How does an antibody grip a surface where greasy side chains lie among acidic ones and exposed backbone? That is the problem posed by this site on a long-chain fatty acid–CoA ligase from Halobacteriales, where a strand runs into a loop beside a helix.

The target sequence: MMNVGGENVYPAEVESLLSAHPSVRDVCVISLPHSIKGAAPVALVIADETSEEEIKQFALNNGPAYAHPRRVLFVPTLPLSGTGKIDRLAAKDIALQHFPDPL

The starting antibody Fv: VH: EVQLQQSGAELVRPGASVKLSCTASGFTFTYYYMHWVKQRPEQGLEWIGRIIPGNGYTEYDPSFQGKATITADTSSNTAYLELSSLTSEDTAVYYCTRSTLLYAGLMDYWGQGTSVTVSS VL: DIQMTQSPASLSASVGETVTITCRASGNINSWLAWYQQKQGKSPQLLVYNANNLADGVPSRFSGSGSGTQYSLKINSLQPEDFGSYYCQHYSNTIPLTFGGGTKLEVK

Structure prediction before any mutation:
Amino acid sequence: MMNVGGENVYPAEVESLLSAHPSVRDVCVISLPHSIKGAAPVALVIADETSEEEIKQFALNNGPAYAHPRRVLFVPTLPLSGTGKIDRLAAKDIALQHFPDPL
Amino acid sequence: EVQLQQSGAELVRPGASVKLSCTASGFTFTYYYMHWVKQRPEQGLEWIGRIIPGNGYTEYDPSFQGKATITADTSSNTAYLELSSLTSEDTAVYYCTRSTLLYAGLMDYWGQGTSVTVSS
Amino acid sequence: DIQMTQSPASLSASVGETVTITCRASGNINSWLAWYQQKQGKSPQLLVYNANNLADGVPSRFSGSGSGTQYSLKINSLQPEDFGSYYCQHYSNTIPLTFGGGTKLEVK
Repeated sequence: MMNVGGENVYPAEVESLLSAHPSVRDVCVISLPHSIKGAAPVALVIADETSEEEIKQFALNNGPAYAHPRRVLFVPTLPLSGTGKIDRLAAKDIALQHFPDPL
Repeated sequence: EVQLQQSGAELVRPGASVKLSCTASGFTFTYYYMHWVKQRPEQGLEWIGRIIPGNGYTEYDPSFQGKATITADTSSNTAYLELSSLTSEDTAVYYCTRSTLLYAGLMDYWGQGTSVTVSS
Repeated sequence: DIQMTQSPASLSASVGETVTITCRASGNINSWLAWYQQKQGKSPQLLVYNANNLADGVPSRFSGSGSGTQYSLKINSLQPEDFGSYYCQHYSNTIPLTFGGGTKLEVK
């Protein structure tokens, strides 16, 4: 759970929303720092060829605006833990390396 | 500067095992995938598998399961490839290479290669 | 598995010529494709990533193109240092990662 400008956002709910997009094959949502909102969702996405703007607009059209990913990072694969599940800590490290400054 | 320093050439008998090493410097070892790639003489490149040293997660080409074991030691920044039950088909140069977690599988730096010769 | 079919297997060309090497994937790899150069007795070196981006320090006479399942590497105005072997490789989310069979580029 992250707090986005006073609203609670659950990564799993954002992931479920984005998974409904026909081009999205897999997704991991993590929180990054946001200079105004405190935190904001960022999505790491495995997709057929599409754009960040299309994914963001899909989220805005189909869910609450405060929960939409502020950034979408397309990746060829998502990191897995020793149990074979998505490693959210590694995913957050990937996102922080790519977006080191607050959003 | 990024460096991947591999262990020296190996001459081994059929049926034996060998363990190759790849020591990393110039980058944060736990933030990258480490891959192993096989190249037989006059042949192309074959991906063996990879490890995330930070959590120990491994993936292999199915054709190398049971043949190859990839490990890492984060205290020494070293990745290892162990090959078991060696045959003449295992005679090759073995490369270690890295990729970022962002572009998993994009091999941006390569070690110098380790020659393994399996001879009776 | 995604198979990478690279052609030609070998190519003879003169300095100054333009050559094109092709790579076909057996399934959509969404432009997650790299090109590597390997000179005799040396390790492979990254040339192109994400199908069309040059790695740092790679001369602009190299260019990559393609999408989906069809990809190409073009070398304009060949230089003496360009002779060697070239490999394509996918890094999509399909395991195993695979390389094309290689193209040996030799001086005519």

Numbering runs sequentially along each chain, without an antibody numbering scheme. Every structure and binding verdict here is computed rather than measured. Each round tests one mutation against the reference, the best design so far.

## Round 1: heavy-chain N55

Is N to V at position 55 predicted to enhance binding, leave it alone or harm it? Harm it, badly. Asparagine hydrogen-bonds to the backbone of target L80 and rests against S81. With valine, no reliable complex emerges, plausibly because its side chain cannot make that bond.

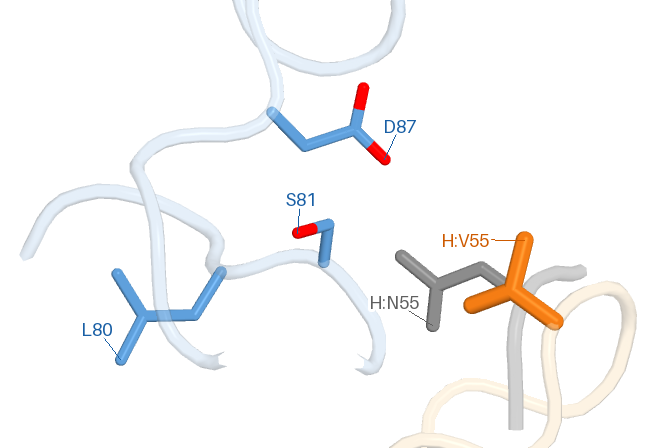
Heavy-chain N to V at position 55, overlaid on the earlier pose near target L80, S81 and D87, with the old side chain gray, the new orange and the target blue. Dashes in these pictures mark polar contacts in a single prediction; the text follows the consensus of the predictions, so the two can differ.

## Round 2: heavy-chain A104

What is the predicted effect of A to F at position 104? Negative, and strongly so. This CDR-H3 alanine sits against target T77, while the phenylalanine variant finds no convincing placement. A ring may need more room than the spot offers.

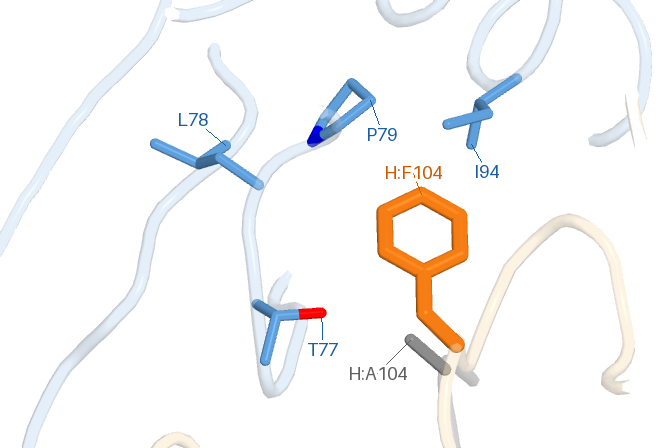
Heavy-chain A to F at position 104, with target T77, L78, P79 and I94.

## Round 3: heavy-chain Y31

Is Y to S at position 31 a predicted improvement? No, the two are roughly equal. The CDR-H1 tyrosine only grazes target Q97, and serine makes no lasting contact, so the ring seems to contribute little. Tyrosine stays.

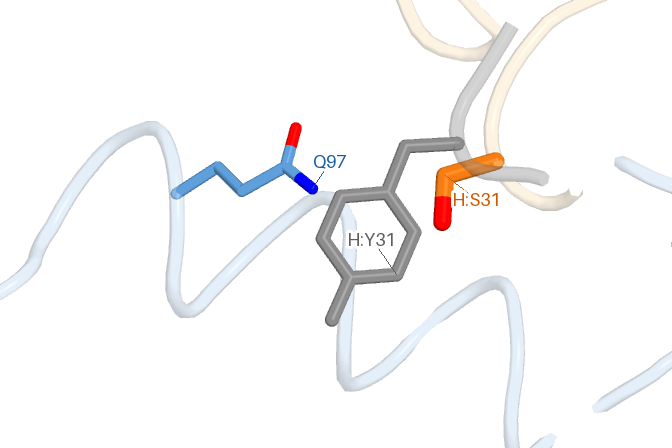
Heavy-chain Y to S at position 31, with target Q97.

## Round 4: heavy-chain L102

Is the antibody expected to bind better with L to R at position 102? No, far worse. Leucine nestles against target L73, V75 and I94, and arginine leaves the binding mode uncertain. Pushing a charge into this hydrophobic patch is probably costly.

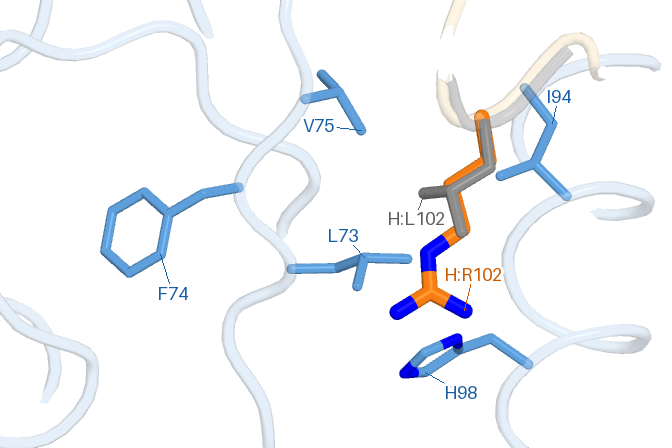
Heavy-chain L to R at position 102, overlaid on the earlier pose near target L73, V75 and I94.

## Round 5: heavy-chain Y103

Compared with the reference, does Y to H at position 103 improve predicted binding? No, it declines sharply. Tyrosine merely brushes target P76, yet histidine yields no dependable pose. So faint a contact does not explain the loss; perhaps the larger ring supports CDR-H3.

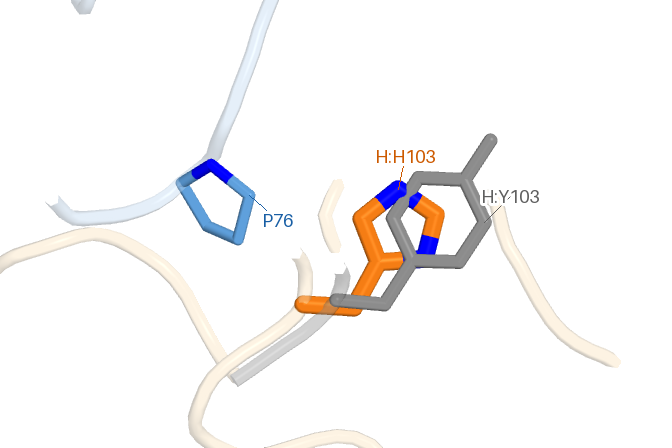
Heavy-chain Y to H at position 103, overlaid on the earlier pose near target P76.

## Round 6: light-chain W32

How would you class the predicted effect of W to F at position 32? Highly detrimental. This CDR-L1 tryptophan lies across target F74, V75 and P76, whereas the phenylalanine variant cannot be placed with confidence. A single ring likely covers too little of that nonpolar stretch.

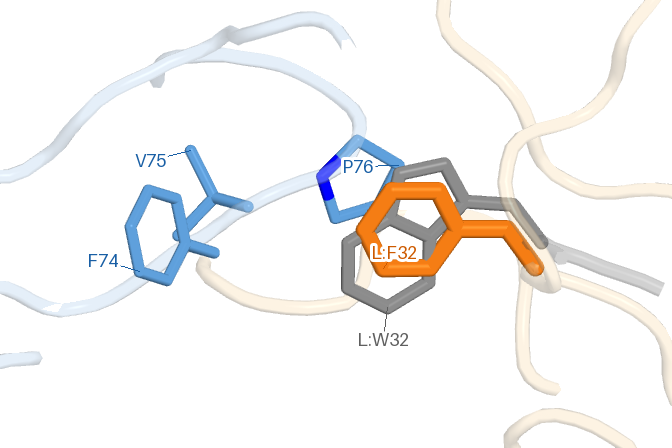
Light-chain W to F at position 32, with target F74, V75 and P76.

## Round 7: heavy-chain A104

What does A to W at position 104 do to modelled binding? The effect is strongly negative. Alanine's fit against target T77 gives way to an unreliable complex, as it does with phenylalanine. Both results suggest a tight space.

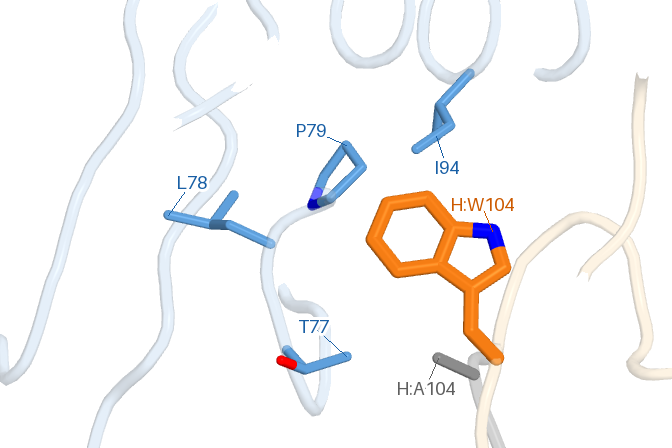
Heavy-chain A to W at position 104, overlaid on the earlier pose near target T77, L78, P79 and I94.

## Round 8: heavy-chain Y33

Is Y to F at position 33 predicted to improve on the reference? No, it is a large step backward. This CDR-H1 tyrosine has no persistent target contact, yet removing its hydroxyl leaves no trustworthy pose. The contacts offer no explanation.

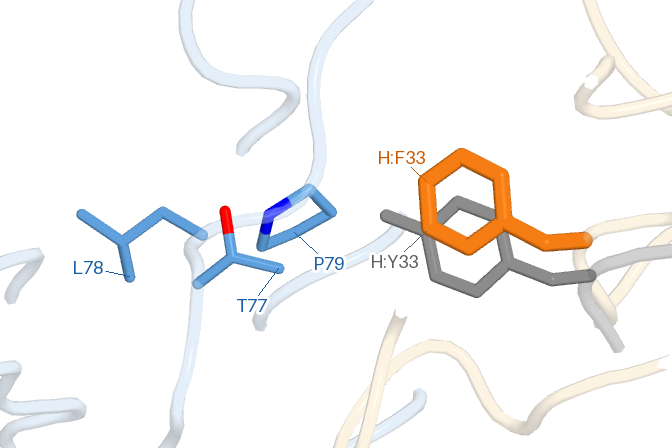
Heavy-chain Y to F at position 33, with target T77, L78 and P79.

## Round 9: heavy-chain I52

Should we expect better binding with I to M at position 52? No, much worse. Isoleucine, in CDR-H2, lightly touches target L80, and with methionine the docking becomes uncertain. Both are hydrophobic, so the longer, unbranched shape may be the trouble.

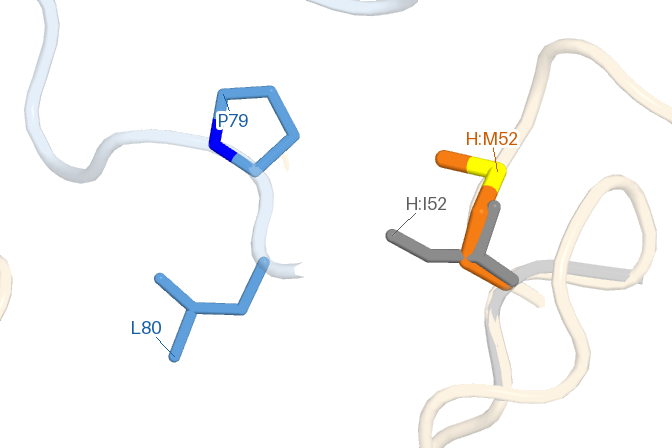
Heavy-chain I to M at position 52, overlaid on the earlier pose near target P79 and L80.

## Round 10: heavy-chain Y31

Does predicted binding improve with Y to R at position 31? Yes, greatly. Where tyrosine skims target Q97, arginine lies against D93 on the helix and forms a salt bridge with it. Since serine makes little difference, the gain probably comes from the new charge pair rather than from removing the ring. This variant becomes the reference.

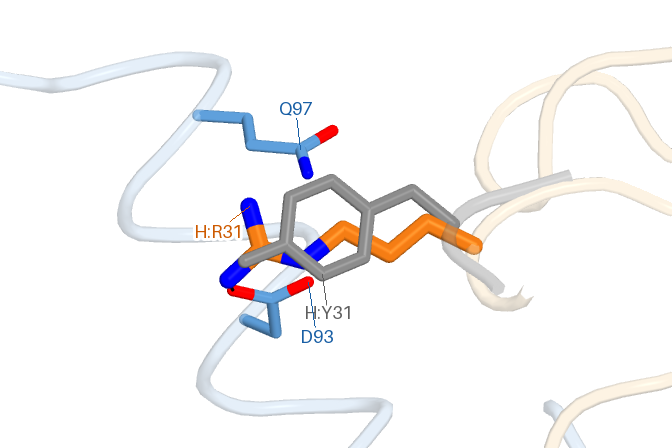
Heavy-chain Y to R at position 31, with target D93 and Q97.

## Round 11: heavy-chain L101

Is L to I at position 101 enhancing, neutral or detrimental in the prediction? Detrimental. Leucine presses on target I94, and isoleucine reaches both I94 and P79. Heavy-chain L102, Y103 and A104 also gain contacts, with target V75, P76 and T77 respectively. The extra contacts do not account for the decline, though branching nearer the backbone might strain the loop. Leucine stays.

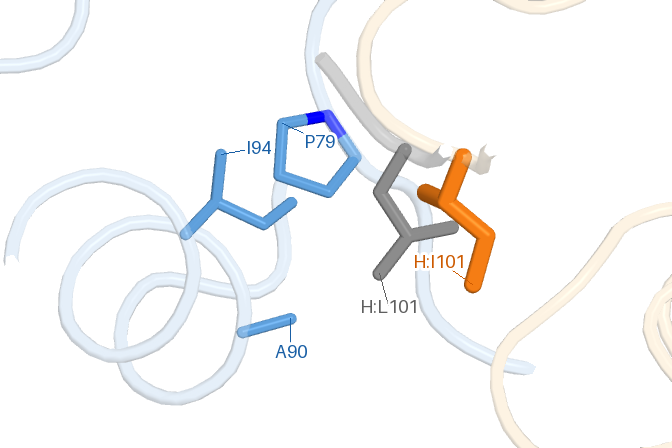
Heavy-chain L to I at position 101, with target P79, A90 and I94.

## Round 12: heavy-chain I52

What is the computed effect of I to L at position 52 on binding? Positive. A glancing contact with target L80 becomes one with P79, and heavy-chain N55 stops leaning on target S81. These shifts hardly explain the gain, but taken with methionine they suggest that exact shape matters here. The new reference carries heavy-chain R31 and L52.

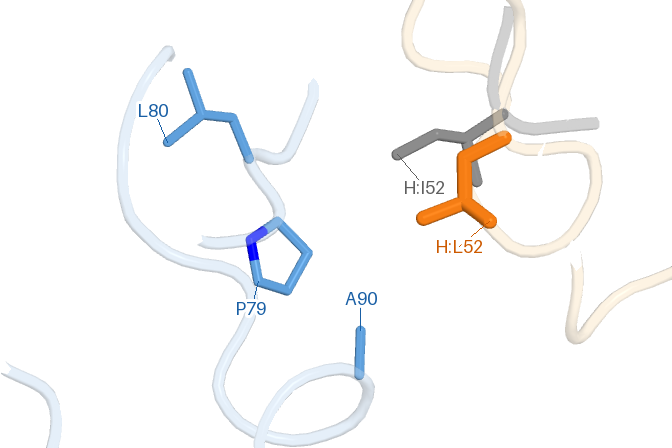
Heavy-chain I to L at position 52, with target P79, L80 and A90.

## Round 13: light-chain S92

Is S to T at position 92 a predicted step forward? No, it comes out about level. Either residue in this CDR-L3 position just grazes target P76, so the added methyl group apparently finds little to do. Serine stays.

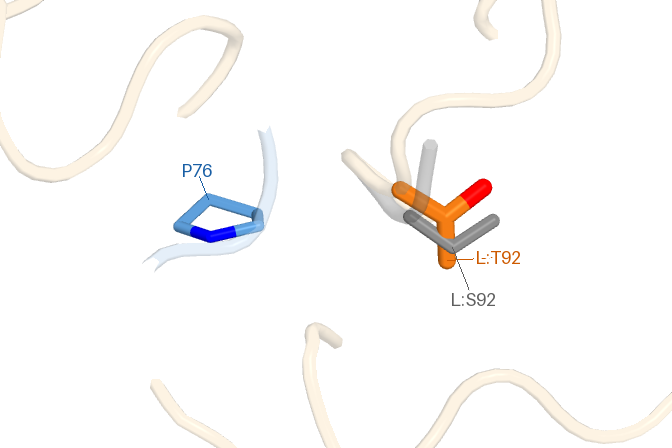
Light-chain S to T at position 92, with target P76.

## Round 14: heavy-chain Y33

Does the modelled antibody bind better with Y to Q at position 33? No, far worse. Tyrosine now brushes target P79, while glutamine holds no stable contact. Heavy-chain N55 loses a hydrogen bond to target D87, although heavy-chain N55, Y57 and Y103 gain packing against target S81, G84 and P76 respectively. Given the phenylalanine result, both ring and hydroxyl may help hold the neighboring loops in place.

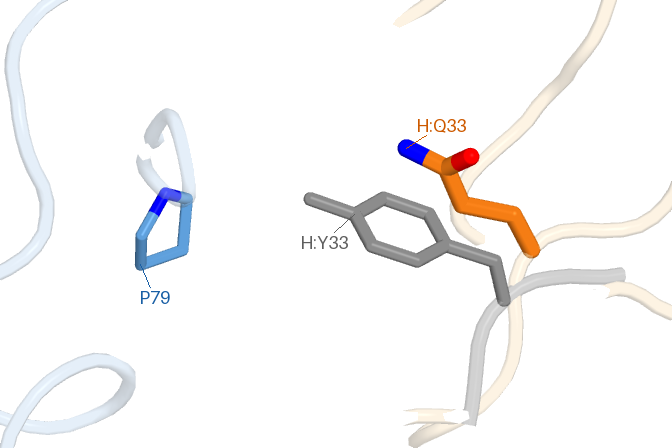
Heavy-chain Y to Q at position 33, with target P79.

## Round 15: heavy-chain Y57

Against the reference, is predicted binding improved by Y to S at position 57? No, it is on a par. The CDR-H2 tyrosine rests on target L80 and S81. Serine still meets S81 and hydrogen-bonds to the L80 backbone, which may offset the lost ring. Tyrosine stays.

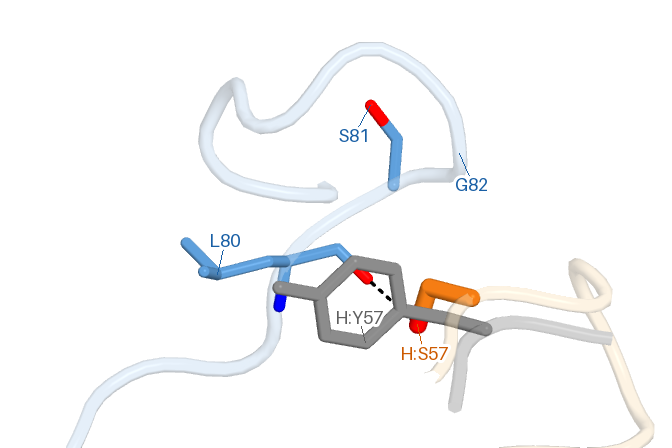
Heavy-chain Y to S at position 57, with target L80, S81 and G82.

## Round 16: light-chain S31

How would you class the predicted effect of S to K at position 31? Neutral. This CDR-L1 serine hydrogen-bonds to target E49 in the starting design but has no consistent contact in the current reference. Lysine has none either, so its charge seems to go unused. Serine stays.

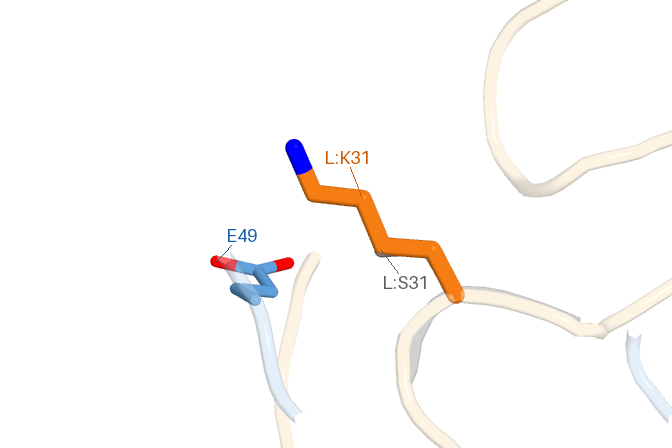
Light-chain S to K at position 31, with target E49.

## What this target asks of a binder

The best design carries two heavy-chain mutations, Y to R at position 31 and I to L at position 52. It has a confidently modelled interface and is predicted to bind far better than the start.

Its sequence: VH: EVQLQQSGAELVRPGASVKLSCTASGFTFTRYYMHWVKQRPEQGLEWIGRILPGNGYTEYDPSFQGKATITADTSSNTAYLELSSLTSEDTAVYYCTRSTLLYAGLMDYWGQGTSVTVSS VL: DIQMTQSPASLSASVGETVTITCRASGNINSWLAWYQQKQGKSPQLLVYNANNLADGVPSRFSGSGSGTQYSLKINSLQPEDFGSYYCQHYSNTIPLTFGGGTKLEVK

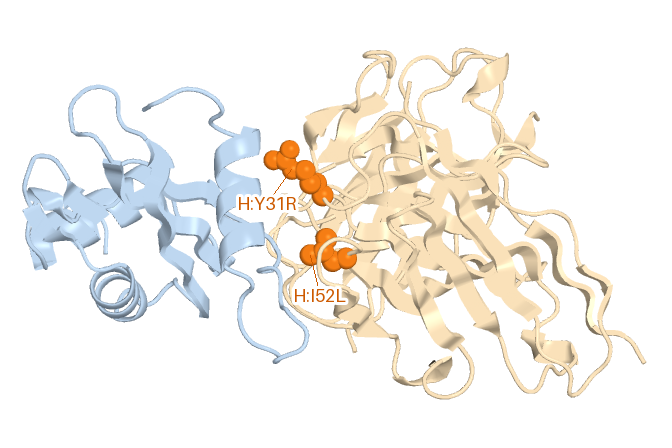
The whole final complex, with the target pale blue, the binder pale orange and the side chains that differ from the start as orange spheres.

The predictions favor nonpolar cover with well-placed polar partners. Heavy-chain L101 and L102 meet target I94, and light-chain W32 spreads its broad ring over target F74, V75 and P76. Light-chain Y91 and N93 also engage P76, by packing and a backbone hydrogen bond respectively, though neither is tested. For polar partners, the predictions favor heavy-chain R31 paired with target D93, and heavy-chain N55 bonded to target D87 and the L80 backbone.

In the heavy chain they also favor leucine at 52, a small residue at 104, and tyrosines at 33 and 103 despite their faint contacts. Heavy-chain 57 and light-chain 31 and 92 tolerate the alternatives tried.

The changes to avoid, by these predictions, are charge at heavy-chain 102, bulky rings at 104, a nonpolar residue at 55 and a smaller ring at light-chain 32. Even look-alike swaps deserve caution, since isoleucine at heavy-chain 101 and methionine at 52 both lower predicted binding.